A nanobody against a Myxococcota heme NO-binding domain

The nanobody covers a mostly helical surface of a heme NO-binding domain-containing protein from Myxococcota, where a cluster of glutamates and a short loop lie beside alanines, histidines and a tryptophan. All structures here are modelled, and every effect on binding is a judgment computed from the predicted interface, with nothing measured.

Target: MLGVVFTELVEMIEGELPAGEAEAVIQPGSLSRGGAYTALGRYPAEELVGIVQRLAAHSGQPLEHWLRAFGAHLLPRFMERWPALFEGVESAFDLLEGLEDRVHATVRRLYPQAELPRFEVRRDGDRELVLVYRSERAMADLARGLLEAAVAHWGEPMEIGEEDLSGGARTEVRFTLRSRSP

Starting nanobody: QVQLVESGGGLVQAGGSLKVSCAASGRTISLFSLAWFRQAPGKEREFVSGISHLGRTHYADSVKGRFTISRDNTKNTVSLQMDSLKPEDTAVYYCAARLGSSRKIESESEYDYWGQGTQVTVSS

In silico complex, binder last:
Amino acid sequence: MLGVVFTELVEMIEGELPAGEAEAVIQPGSLSRGGAYTALGRYPAEELVGIVQRLAAHSGQPLEHWLRAFGAHLLPRFMERWPALFEGVESAFDLLEGLEDRVHATVRRLYPQAELPRFEVRRDGDRELVLVYRSERAMADLARGLLEAAVAHWGEPMEIGEEDLSGGARTEVRFTLRSRSP
Amino acid sequence: QVQLVESGGGLVQAGGSLKVSCAASGRTISLFSLAWFRQAPGKEREFVSGISHLGRTHYADSVKGRFTISRDNTKNTVSLQMDSLKPEDTAVYYCAARLGSSRKIESESEYDYWGQGTQVTVSS
Repeated sequence: MLGVVFTELVEMIEGELPAGEAEAVIQPGSLSRGGAYTALGRYPAEELVGIVQRLAAHSGQPLEHWLRAFGAHLLPRFMERWPALFEGVESAFDLLEGLEDRVHATVRRLYPQAELPRFEVRRDGDRELVLVYRSERAMADLARGLLEAAVAHWGEPMEIGEEDLSGGARTEVRFTLRSRSP
Repeated sequence: QVQLVESGGGLVQAGGSLKVSCAASGRTISLFSLAWFRQAPGKEREFVSGISHLGRTHYADSVKGRFTISRDNTKNTVSLQMDSLKPEDTAVYYCAARLGSSRKIESESEYDYWGQGTQVTVSS
């Protein structure tokens, strides 16, 4: 997993918790390593999940709450970091239609070993978009958070529905975005 | 994209109370961190209070214990309850918003959306 995902998770946690509590969530048992995550580094996805699990335990909020909050945090940070990827994007639907062909293709070119979820997108005008999330990593709640942030940033009032197509594993999830505009 | 409108400003005597509110138009602010800034005549705009999208509250030292920030995501509003007001609290109060969390909630540069402000005047 790209180190930038880890540095942004640390940023979010440090913004939401006092310093001593944030450290306890971020650095489990490695008291003397002093090692911070770096944006250019690569780290096991299990470390990310472990941090979020400790955050859930600390806060009394479930894991999916924090994954969704983290997804919502990531979008504005990605827009600040890679503004060129968002140039000319005028809606959440525009962003999502370009996800596989433009965004993921660019990330794979720059980071050939990046493990990215696969999306299938079908758009029905400005009223509805259906997005099927597929990944061996069950990170659909993070994807949900990114979708919610995109709607909040660009979109008008929309509802986001979801259906797990993988029998509870959350490795295949269908999101349905529907406009509530009058 | 997000439009913020403040209300509830006015004239109040020292020691009194006032509540200012900020309504966001047309969009949910549940994913936004929100803040109040103020600017007194002849001074730079300064941070007053903030509330992260996850609910952590922040206060400038000059207002701690007197001001209370709150948000209502169902009404799409953020409010600042101001008690024990002093003449030094006289300022235009601005609502500000950013999507997601920030380690620099007190910094103006973190906020992308700003209201037009509401005047609060505290007479002695």

Residues are numbered sequentially along each chain, without an antibody numbering scheme. Every mutation is in the nanobody, and each variant is compared with the working design, the best so far.

Pairing Leu54Phe in CDR2 with Ser101Gly in CDR3 is predicted to be very harmful. Leu54 lies against target Glu16, Trp66 and Ala69, while Ser101 hydrogen-bonds to Glu16 and Arg77. The variant cannot be placed reliably, so added bulk and a lost hydroxyl both remain possible causes.

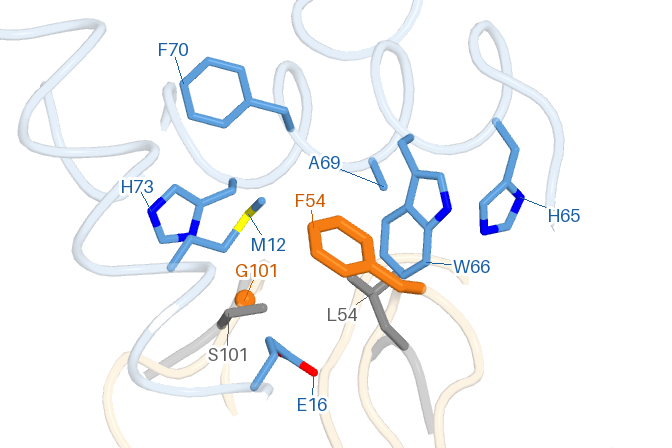
Leu54Phe and Ser101Gly near target Glu16, Trp66 and Ala69, with old side chains gray, new ones orange and target residues blue. The close-ups each come from a single predicted structure, whose polar contacts are dashed; the discussion ignores those that don't recur across predictions.

With Gly100Leu and Arg103His in CDR3, predicted affinity decreases. Gly100 only grazes target His73, but Arg103 forms salt bridges with Glu11 and Glu14. A shorter, mostly neutral histidine would probably lose these, although the modelled complex is too uncertain to tell.

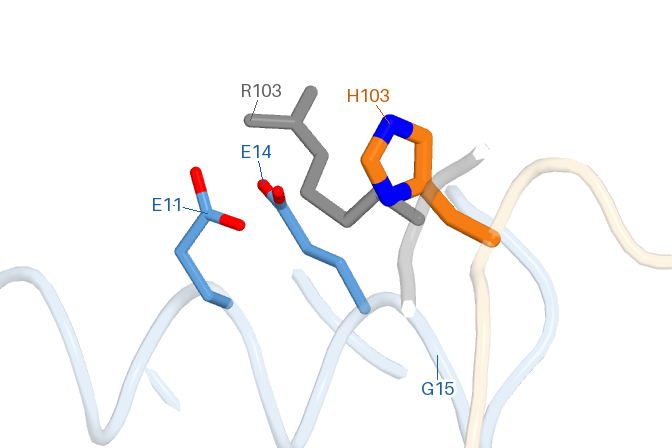
Arg103His beside target Glu11 and Glu14.

Leu54Phe with Arg103Asn is predicted to be harmful. Phenylalanine keeps the leucine's partners and adds a backbone hydrogen bond to target Glu16. Asparagine hydrogen-bonds to Glu14 but gives up the salt bridges, which suggests that the lost charge matters.

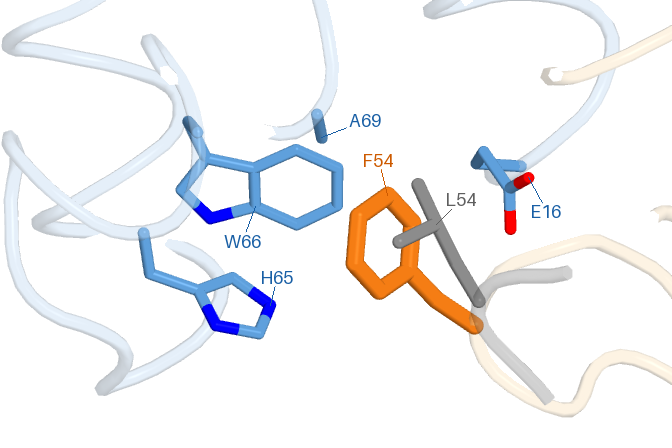
Leu54Phe among target Glu16, Trp66 and Ala69.

Arg56Lys in CDR2, together with Arg103Lys, sharply decreases predicted affinity, and no dependable pose emerges. Arg56 hydrogen-bonds to the backbone of target Gly15 and Leu17 and rests against Pro18. Both lysines preserve charge, so arginine's reach and broad hydrogen-bonding group may matter at one or both sites.

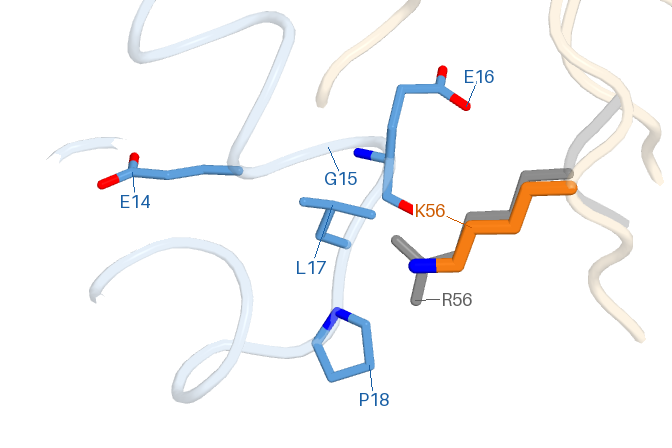
Arg56Lys beside target Gly15, Leu17 and Pro18.

His53Tyr and His58Tyr in CDR2 are predicted to be helpful, and both enter the working design. The histidines hardly reach the target, whereas Tyr53 hydrogen-bonds to the backbone of Ala69 and Tyr58 to that of Gly15. Nearby, nanobody Ser101 trades its bonds to Glu16 and Arg77 for one to His73. The longer, hydroxyl-tipped rings plausibly bridge gaps, though neither can take the credit alone.

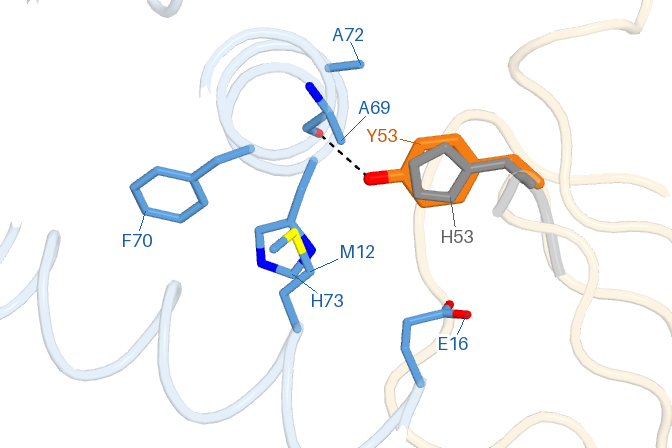
His53Tyr near target Ala69, Ala72 and His73.

Combining Phe32Leu in CDR1 with Ser101Tyr brings a large decrease in predicted affinity. Phe32 only brushes target Ala152, while Ser101 sits against His73 and hydrogen-bonds to it. A tyrosine could crowd that spot, but the variant has no reliable pose to show it.

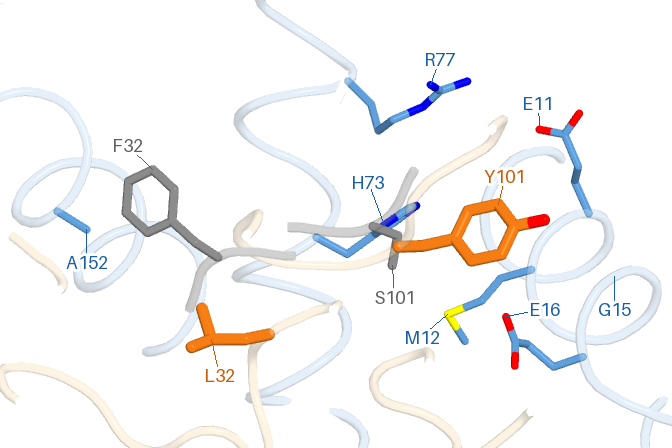
Ser101Tyr and Phe32Leu with target Glu16, His73 and Ala152.

Leu99Val in CDR3 increases predicted affinity and is kept. Leucine touches target Pro76, Ala149 and His153; valine stays with Pro76 and meets Arg77 and Glu80 as the pose shifts. In CDR1, Arg27 gains a hydrogen bond to His153, and Leu31 moves from Ala72 and Glu148 to Ala149 and Ala152. The shorter side chain seems to let the nanobody settle differently.

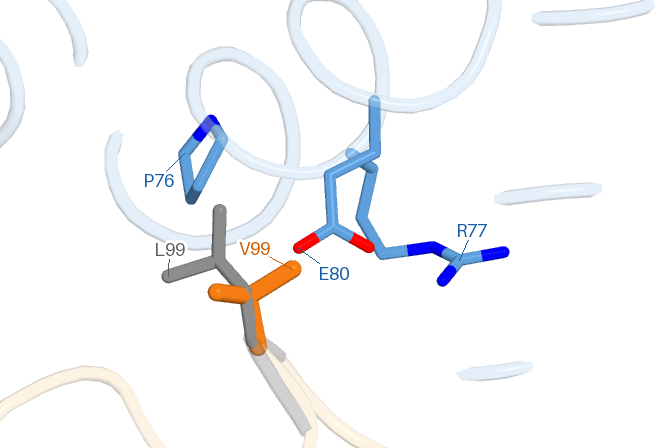
Leu99Val near target Pro76, Arg77 and Glu80, with the old binder laid onto the new pose.

The pair Tyr53Gly and Tyr58Phe is predicted to be very harmful, leaving the placement uncertain. Glycine removes a ring that now covers target Ala69, Ala72 and His73, and neither replacement has a hydroxyl to offer the backbone of Ala69 or Gly15. The result is consistent with the tyrosines serving as anchors.

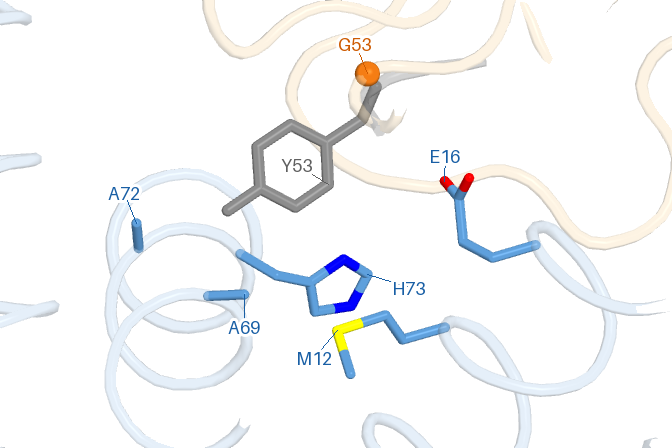
Tyr53Gly near target Ala69, Ala72 and His73, with the variant laid onto the earlier pose.

With Leu31His in CDR1 and Lys104Arg in CDR3, predicted affinity increases, and the working design takes both. His31 touches target Ala72 and Ala149, where leucine touched Ala149 and Ala152. A flat ring may suit these small side chains. Position 104 makes no lasting contact in either form, but an indirect contribution cannot be excluded.

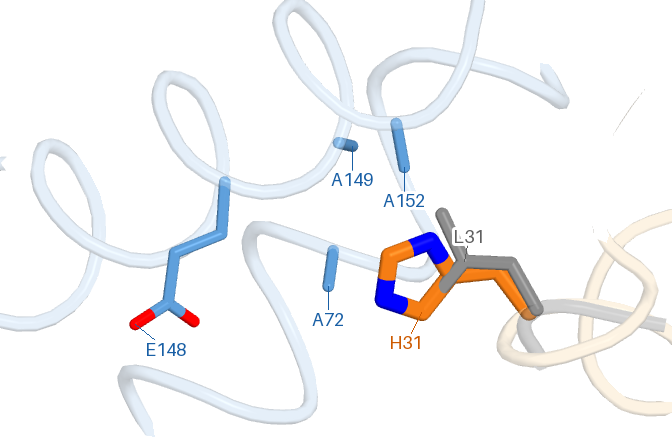
Leu31His among target Ala72, Ala149 and Ala152.

Leu54Tyr with Arg103Gln causes a steep drop in predicted affinity. Tyrosine brings a larger, more polar group to the leucine's place by target Trp66, and neutral glutamine cannot form salt bridges with Glu11 and Glu14. With no trustworthy pose, either change could be responsible.

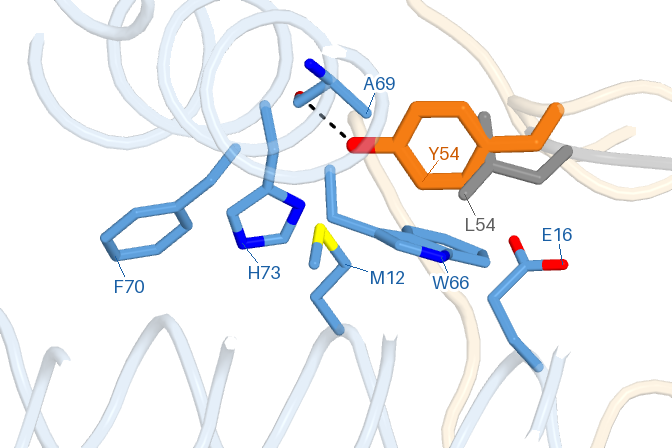
Leu54Tyr near target Glu16, Trp66 and Ala69.

His31Asp and Val99Asp together are predicted to be strongly harmful, and the complex becomes ill-defined. His31 lies on target alanines, and Val99 against Pro76, Arg77 and Glu80. Burying carboxylates there is probably costly, and Glu80 may repel the one at position 99.

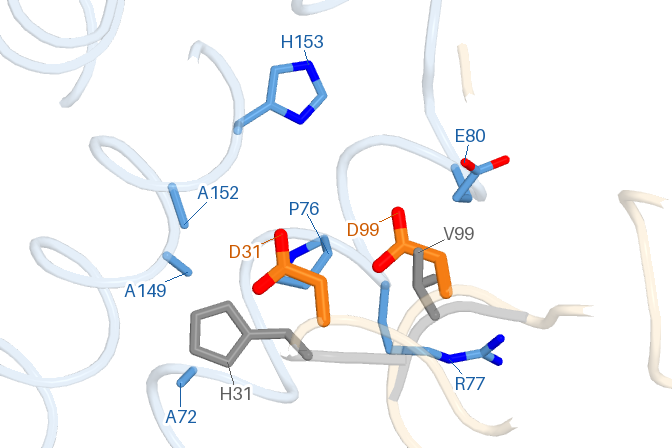
His31Asp and Val99Asp near target Ala72, Pro76, Glu80 and Ala149, with the variant laid onto the earlier pose.

Ser52Asp in CDR2 greatly decreases predicted affinity on its own. The serine hydrogen-bonds to target Glu16. Although the variant's placement is unreliable, the likely explanation is that a hydrogen-bond donor has given way to a negative charge facing another.

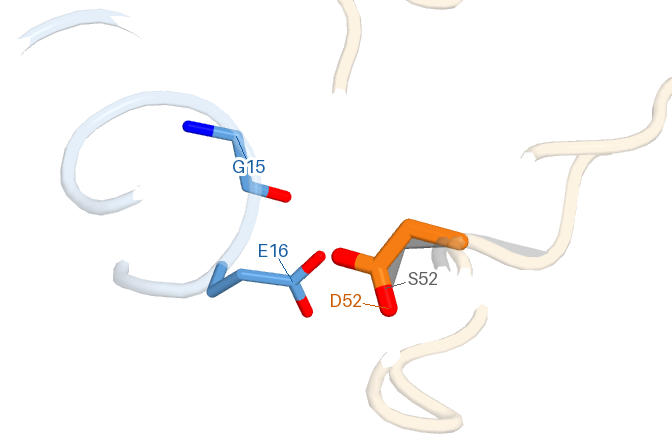
Ser52Asp beside target Gly15 and Glu16, with the variant laid onto the earlier pose.

Ser101His is predicted to be very harmful. In the working design, Ser101 nestles against target Met12, hydrogen-bonds to Glu16 again and binds His73 through a backbone hydrogen bond. Histidine can also donate hydrogen bonds, so size is the likelier problem, though no firm pose confirms it.

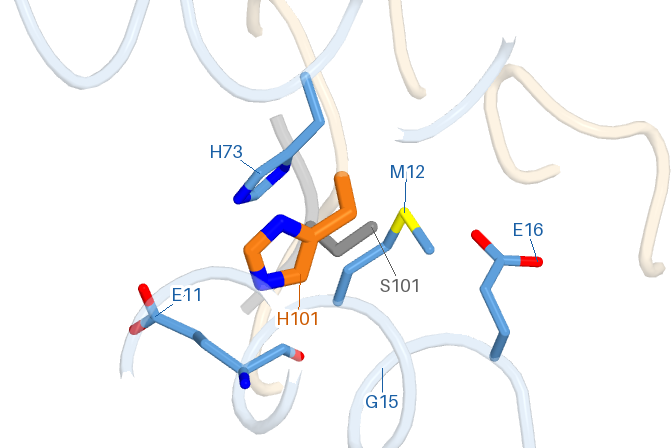
Ser101His among target Met12, Glu16 and His73.

Thr28Ile in CDR1 is predicted to be harmless, with no clear gain, and is not kept. Threonine skims target Ala152, while isoleucine rests on Gly155. This contact at the edge of the site apparently adds little.

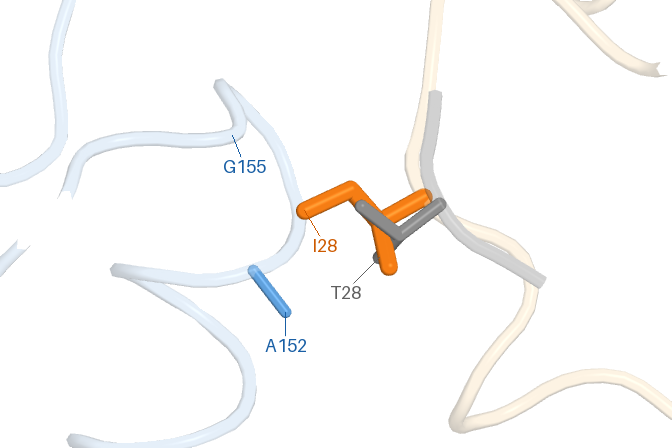
Thr28Ile near target Ala152 and Gly155.

With Ser101Tyr alone, predicted affinity falls sharply and the pose is again unresolved. The serine's place among target Met12, Glu16 and His73 appears too tight for a ring, even one bearing a hydroxyl. This mutation could by itself account for the earlier decrease when it was paired with Phe32Leu.

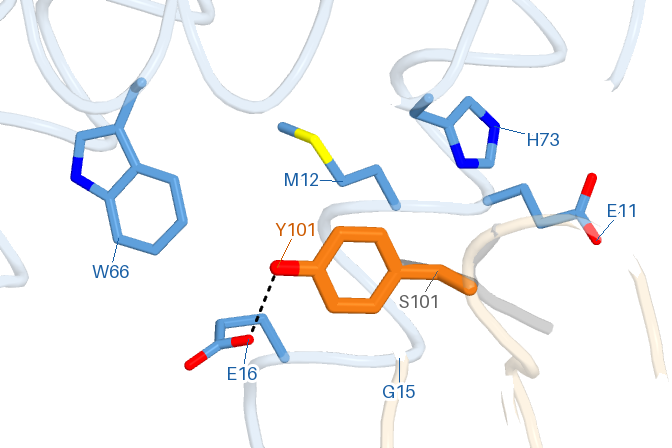
Ser101Tyr among target Met12, Glu16 and His73.

Tyr53Asn, with Asp112Glu in CDR3, produces a large decrease in predicted affinity. Asparagine loses the tyrosine's hold on target Ala69, Ala72 and His73 and only grazes Glu16, while nanobody His31 leaves Ala72. Position 112 stays close to the like-charged Glu80 either way, so the missing ring is the more plausible cause.

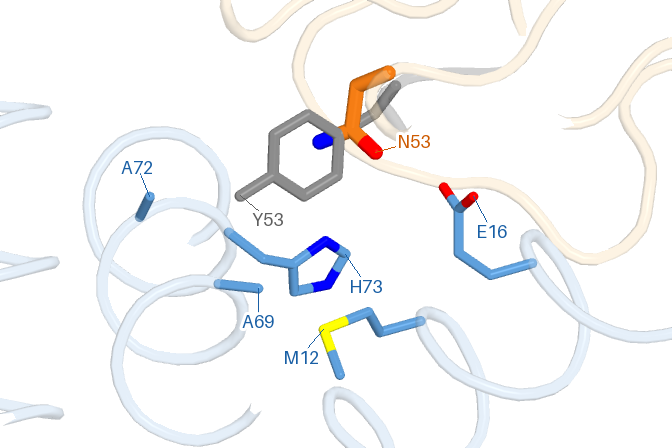
Tyr53Asn near target Glu16, Ala69, Ala72 and His73.

Leu34Met in CDR1 leaves predicted affinity essentially unchanged and is not adopted. Neither side chain stays in contact with the target, which fits a neutral exchange between similar hydrophobic residues.

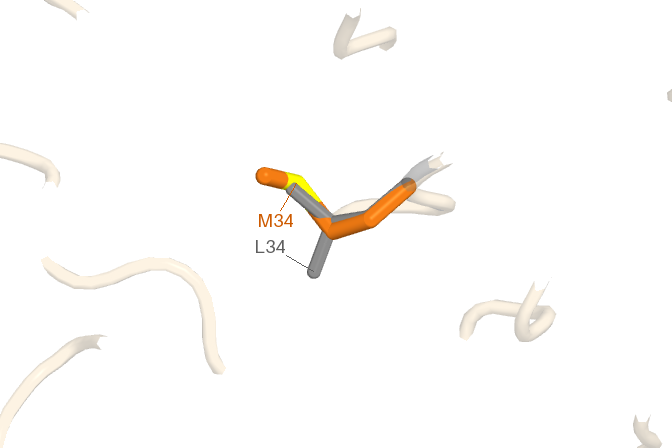
Leu34Met, with no target residue close enough to be drawn.

The best design carries Leu31His, His53Tyr, His58Tyr, Leu99Val and Lys104Arg. Its predicted binding is far better than that of the start, and its interface is modelled with confidence.

Final nanobody: QVQLVESGGGLVQAGGSLKVSCAASGRTISHFSLAWFRQAPGKEREFVSGISYLGRTYYADSVKGRFTISRDNTKNTVSLQMDSLKPEDTAVYYCAARVGSSRRIESESEYDYWGQGTQVTVSS

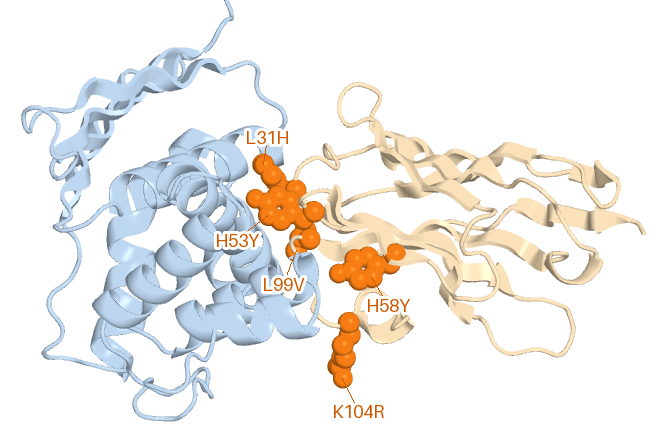
The whole final complex, with the target pale blue, the nanobody pale orange and the side chains that differ from the start as orange spheres.

On this target, the predictions favor a binder that meets the glutamate cluster with hydrogen-bond donors and positive charge. Small serines at nanobody positions 52 and 101 address target Glu16, Arg103 pairs with Glu11 and Glu14, and Arg56 reaches the loop at Leu17 and Pro18. Tyrosines at 53 and 58 bond to the target's backbone, with the ring of Tyr53 covering Ala69, Ala72 and His73. Elsewhere the models favor leucine at 54 against Trp66, compact valine at 99 against Pro76, and probably histidine at 31 over the alanines. Nanobody Arg27 and Tyr113 also engage target Glu80, though neither was varied.

The clearest things to avoid, by these predictions, are aspartate at 52 and a ring at 101. Evidence from paired mutations also argues against replacing Arg56 or Arg103, shrinking Tyr53, putting an aromatic residue at 54, or introducing acids at 31 and 99.